# Reshaping an antibody interface with RecX

The target is the regulatory protein RecX from Muribaculaceae.

Target sequence: MTKKEFEERTGYTIPEDRYKEIEAMYLEAGEGIDKDAFCKDFKHHSDSVLLYRYYQQSTNLKEKLDDLRAERLETARLLIKEAADIDSATLRNQAIKLLGHKTYLREKIKLGIEFDAYDYELVTEFL

Starting antibody Fv, with each chain numbered sequentially: VH: EVKLLESGPGLVAPSESLSITCTISGFPLKKYRMSWIRQPPGKGLEWLGVIWKDGDTYFNSLFKSRLSITRDNSKSQVFLEMDSLQTDDTAMYYCAKMFYSPDSDYWGQGTSVTVSS VL: EIVMTQSPKFMSTSIGDRVNITCKATQNVNSLLTWYQQKPGQSPQALIFLADTRYTGVPARFTGSGSGTDFTLTINNVKSEDLADYFCLQDTYESSTFGSGTKLEIK

Every structure and binding outcome described here is a computed prediction, and none has been measured.

## The residues around target Tyr120

Do heavy Y100W and light D91N leave the antibody binding better or worse than the starting design, our first reference? Neither; predicted binding looks about equal.

Heavy Trp100, in CDR-H3, lies against target Phe115 and Tyr120 just as the tyrosine does, so its larger ring finds no new partner. In CDR-L3, light Asn91 keeps the aspartate's hydrogen bond to target Tyr120 but loses the packing against it. Neither replacement is kept.

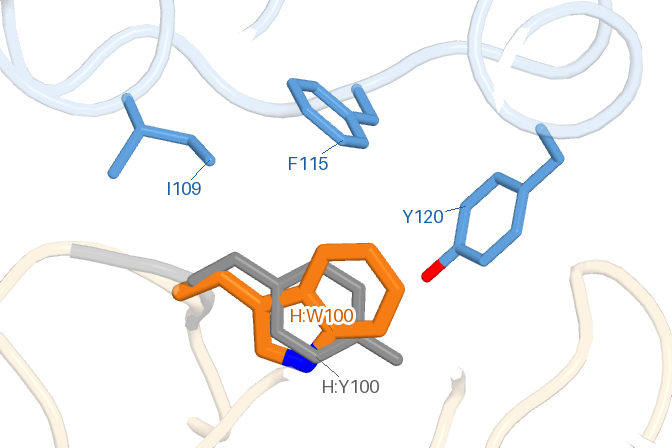
Heavy Y100W, with the old side chain in gray, the new one in orange, and target Ile109, Phe115 and Tyr120 in blue. Here and below, any dashes link polar atoms that lie close in one sampled model; a bond that most other predictions lack is treated as absent in the text.

Does pairing heavy R33K with light D91N raise binding? It doesn't; it is predicted to lower it.

Heavy Arg33, in CDR-H1, holds target Glu114 through a salt bridge, packing and a backbone hydrogen bond, and also hydrogen-bonds to target Tyr120. The candidate cannot be placed reliably, so its contacts are unknown. Since light D91N is tolerated in the previous pairing, suspicion falls on the lysine, which keeps the charge but lacks arginine's broad array of hydrogen bond donors.

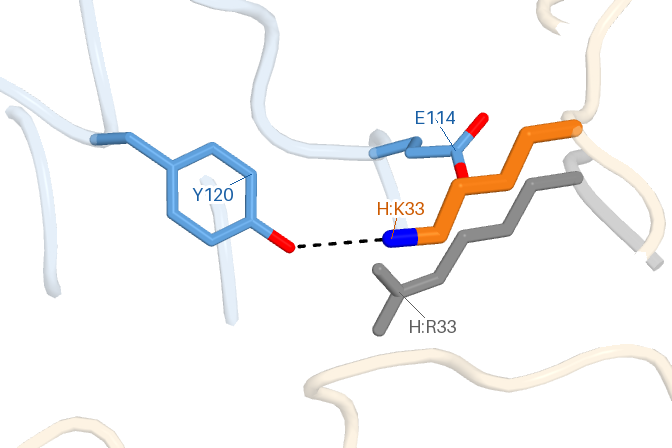
Heavy R33K beside target Glu114 and Tyr120.

Is the combination of heavy Y100F and P102Y helpful, harmful or neutral? It helps predicted binding, and this candidate becomes the reference.

Heavy Phe100 still meets target Phe115 and Tyr120, suggesting that the hydroxyl is dispensable. Where heavy Pro102 only grazes target Ile109, the new tyrosine rests against both Ile109 and Lys110. That added packing may explain the gain, which comes even though light Asp91 loses its hydrogen bond and packing with target Tyr120.

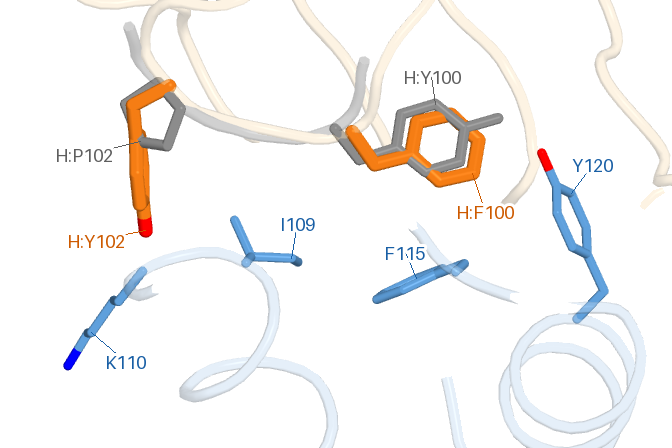
Heavy Y100F and P102Y with target Ile109, Lys110, Phe115 and Tyr120.

## The target's Ile109 helix and its surroundings

Does a candidate with heavy F99L and light T53F gain or lose affinity? It gains a great deal of predicted affinity, and both replacements join the reference.

In CDR-H3, heavy Leu99 keeps the phenylalanine's contacts with target Gly112 and Glu114 but gives up Ile113. In CDR-L2, light Phe53 trades the threonine's hydrogen bond to target Arg106 for packing against Arg106 and Ile109, plausibly burying more nonpolar surface.

New polar contacts also appear elsewhere. Heavy Lys31 forms a salt bridge with target Asp85, heavy Lys53 hydrogen-bonds to the backbone of target Ala84, and light Asn30 hydrogen-bonds to target Thr124. The whole interface may be seated better, though neither replacement can take the credit alone.

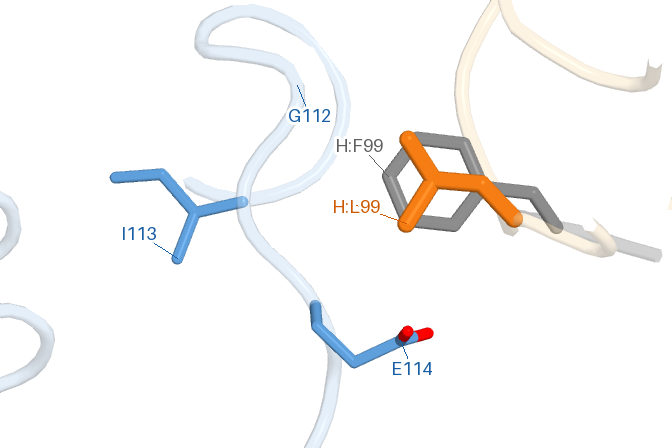
Heavy F99L next to target Gly112, Ile113 and Glu114.

Do light N30L and F49N reduce how well the antibody holds on? Yes, the modelled hold is sharply reduced.

In the reference, light Asn30 in CDR-L1 both touches and hydrogen-bonds to target Thr124, while light Phe49, a framework residue, covers target Ile109. No dependable bound structure emerges for the candidate. A reasonable inference is mismatched chemistry: leucine cannot make that side-chain hydrogen bond, and asparagine is a poor partner for isoleucine.

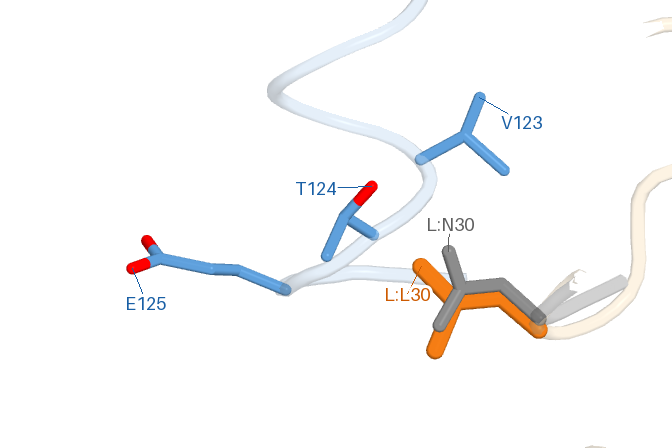
Light N30L, laid onto the reference pose, near target Val123, Thr124 and Glu125.

Is binding better or worse with heavy R33S and S101A? Far worse, according to the prediction.

Serine is too short to copy the reach of heavy Arg33 to target Glu114 and Tyr120, and it has no charge. Alanine lacks the hydroxyl through which heavy Ser101, in CDR-H3, bonds to the backbone of target Ile109. Either loss could matter, but the candidate's placement is too uncertain to show what happens.

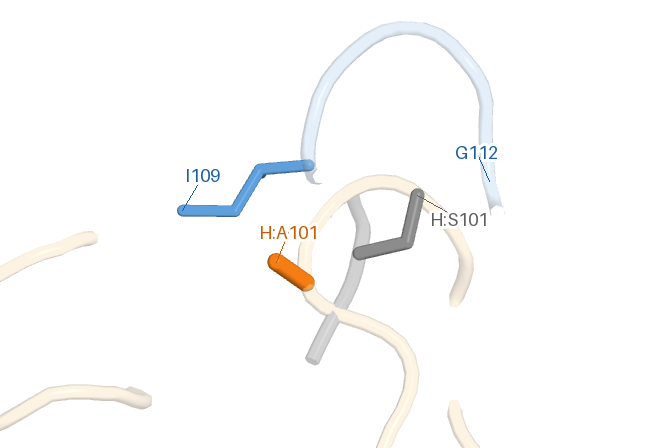
Heavy S101A, superimposed on the reference pose, with target Ile109 and Gly112.

Does heavy S101A raise binding when its partner is light S96A? It doesn't; computed binding falls steeply.

Heavy Ala101 touches target Gly112 in place of the serine's hydrogen bond to the Ile109 backbone. Elsewhere, heavy Lys53 and light Asn30 lose their hydrogen bonds to the target, and heavy Leu99 comes away from target Gly112. Light position 96, in CDR-L3, has no stable target contact before or after, but it could influence loop shape, so the blame remains unassigned.

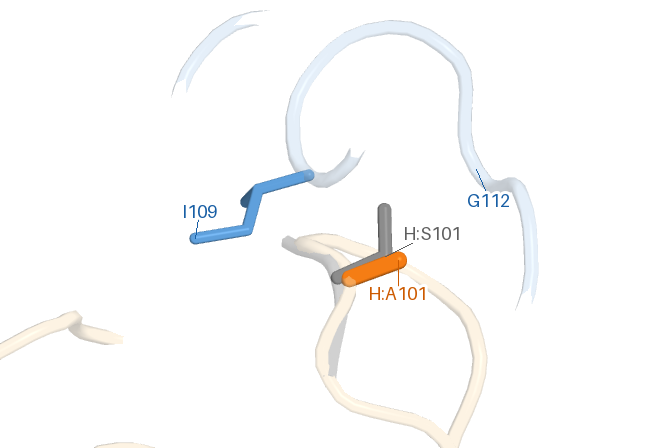
Heavy S101A alongside target Ile109 and Gly112.

How does heavy Y102R with light F53Y rate: helpful, harmful or neutral? It hurts predicted binding.

Heavy Tyr102 leans on target Ile109, whereas the arginine finds no lasting contact. Light Tyr53 keeps the phenylalanine's packing against target Ile109 but loses Arg106. Both replacements thus thin the cover over this helix, and a positive charge may be unwelcome near target Arg106 and Lys110.

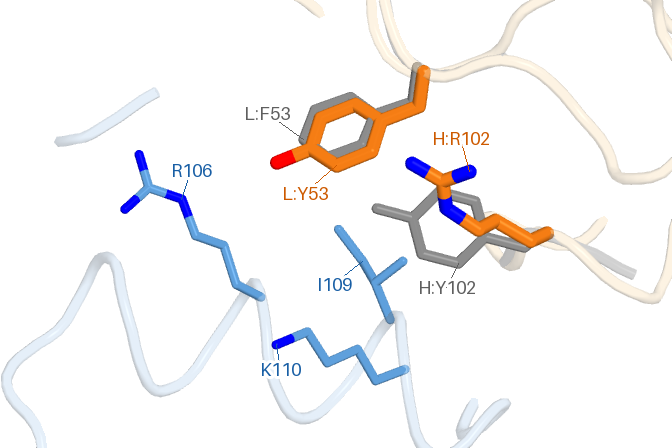
Light F53Y and heavy Y102R with target Arg106, Ile109 and Lys110.

Is affinity gained or lost when heavy S101A comes with light N30H? Neither; predicted affinity is roughly conserved, and the reference stays.

Heavy Ala101 again swaps the bond to target Ile109 for contact with Gly112, and light His30 touches target Thr124 without the asparagine's hydrogen bond. Light Asp91 regains its bond to target Tyr120, while heavy Lys31 and Arg33 lose their salt bridges and heavy Tyr32 stops packing against target Glu114. These contacts do not readily explain a tie. Perhaps the histidine compensates, or the cost of heavy S101A depends on its partner.

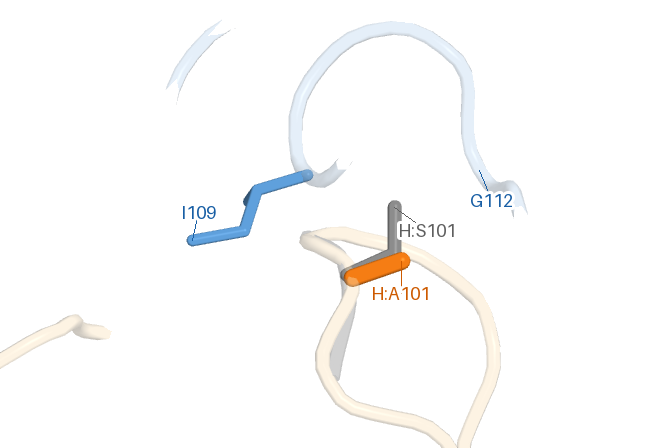
Heavy S101A shown with target Ile109 and Gly112.

## The target's acidic patches

Do heavy K53N and light D91E loosen the antibody's hold? Yes, the hold is expected to weaken.

Heavy Lys53, in CDR-H2, bonds to the backbone of target Ala84 and forms a salt bridge with Asp87. The shorter, neutral asparagine does neither and merely brushes target Glu114, which also loses its packing with heavy Tyr32. Light position 91 hardly meets target Tyr120 as either acid, making the missing lysine the likelier cause.

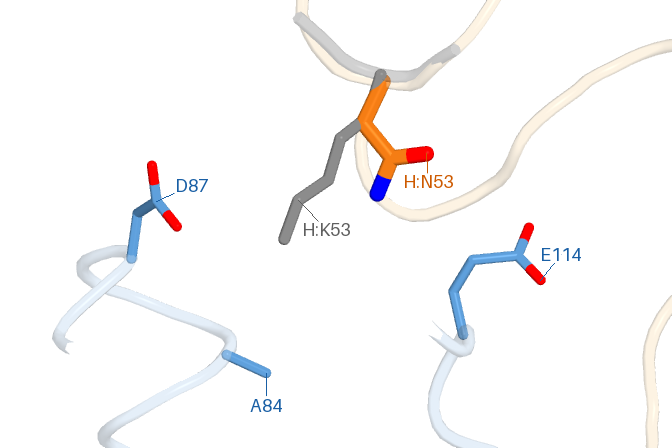
Heavy K53N with target Ala84, Asp87 and Glu114.

Do heavy Y32H and R33Q leave binding better or worse than the reference? Much worse, as modelled.

In CDR-H1, heavy Tyr32 hydrogen-bonds to the backbone of target Gly112 and lies against Glu114, while histidine only skims Glu114. Heavy Gln33 retains the backbone hydrogen bond and packing with target Glu114, but loses the salt bridge and the bond to Tyr120. Heavy Leu99 also leaves target Gly112, and light Asn30 loses its bond to target Thr124, suggesting that the disturbance spreads.

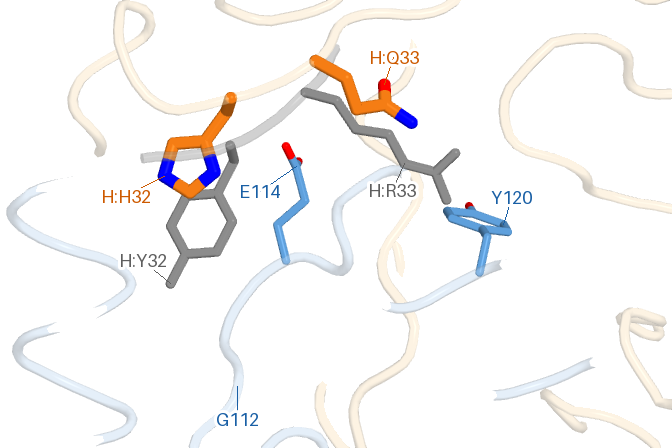
Heavy Y32H and R33Q beside target Gly112, Glu114 and Tyr120.

## The target's Tyr120 helix and the loop before it

Do heavy F100T and light Y93I raise binding? They don't; they lower predicted binding dramatically.

Heavy Phe100 sits against target Phe115 and Tyr120, and light Tyr93, in CDR-L3, spans target Asp116, Ala117 and Tyr120. The candidate yields no trustworthy arrangement to inspect. Its smaller, branched side chains probably cannot supply the broad surfaces that the rings present to target Tyr120.

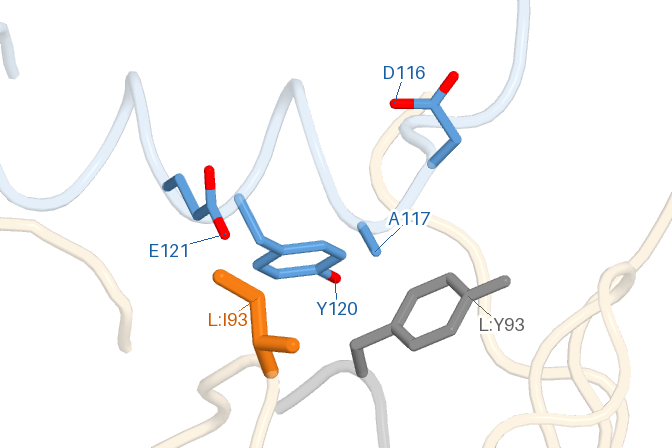
Light Y93I near target Asp116, Ala117, Tyr120 and Glu121.

Do light N30H and T92N help, hurt or make no difference? They are predicted to help, and this candidate becomes the reference.

Light His30 keeps the packing against target Thr124 while giving up the hydrogen bond. Light position 92, in CDR-L3, makes only glancing contact with target Tyr120 either way. Its neighbor, light Asp91, however, recovers both a hydrogen bond and packing with that tyrosine, so the benefit may be indirect. The bond returns in both candidates carrying light N30H, although neither tests the histidine alone.

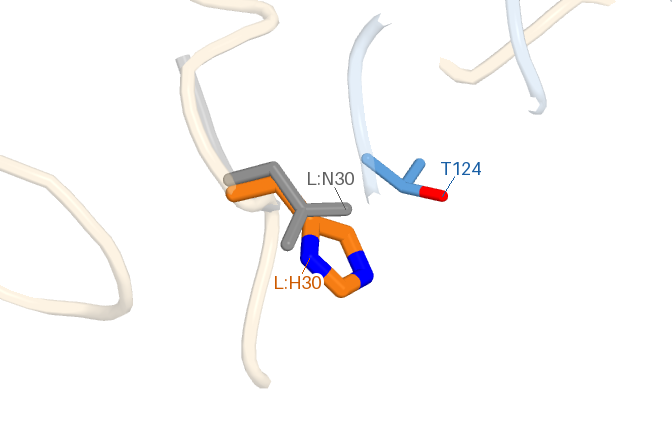
Light N30H next to target Thr124.

Does the antibody gain or lose affinity with heavy Y32T and R33Q? It loses predicted affinity, so neither replacement is kept.

Heavy Thr32 makes a hydrogen bond to target Glu114, replacing the tyrosine's packing there and its bond to the Gly112 backbone. Heavy Gln33 again keeps the backbone bond and packing with target Glu114, but lacks the salt bridge and the link to Tyr120. The threonine's new bond apparently cannot cover these losses.

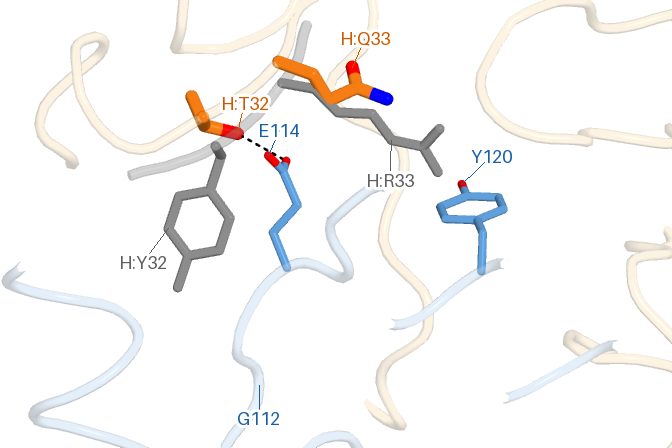
Heavy Y32T and R33Q with target Gly112, Glu114 and Tyr120.

## The interface as a whole

The best design carries heavy F99L, Y100F and P102Y with light N30H, T53F and T92N. It is predicted to bind far better than the start, with a confidently modelled interface.

Final sequence: VH: EVKLLESGPGLVAPSESLSITCTISGFPLKKYRMSWIRQPPGKGLEWLGVIWKDGDTYFNSLFKSRLSITRDNSKSQVFLEMDSLQTDDTAMYYCAKMLFSYDSDYWGQGTSVTVSS VL: EIVMTQSPKFMSTSIGDRVNITCKATQNVHSLLTWYQQKPGQSPQALIFLADFRYTGVPARFTGSGSGTDFTLTINNVKSEDLADYFCLQDNYESSTFGSGTKLEIK

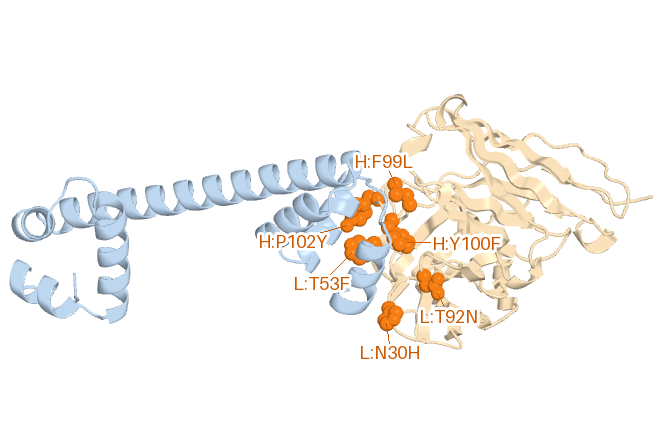
The final complex, with the target in pale blue, the antibody in pale orange, and side chains that differ from the start as orange spheres.

The predictions favor positive side chains facing the target's acids: heavy Arg33 at Glu114, heavy Lys31 at Asp85 and heavy Lys53 at Asp87. They favor aromatic rings around two target residues, with heavy Trp52, heavy Phe100 and light Tyr93 at Tyr120, and heavy Tyr102, light Phe49 and light Phe53 at Ile109. The hydroxyls of heavy Tyr32 and Ser101 bond to the target's backbone, while heavy Leu99 fits against the target's Gly112 loop and light His30 against target Thr124.

Because the replacements come in pairs, advice on single positions is an inference. With that caveat, the predictions favor keeping heavy Arg33, since every candidate that replaces it fares worse, even with lysine. They also argue against removing the charge of heavy Lys53, exchanging the packing rings for smaller or charged side chains, and giving up the hydroxyl of heavy Ser101, which at best breaks even.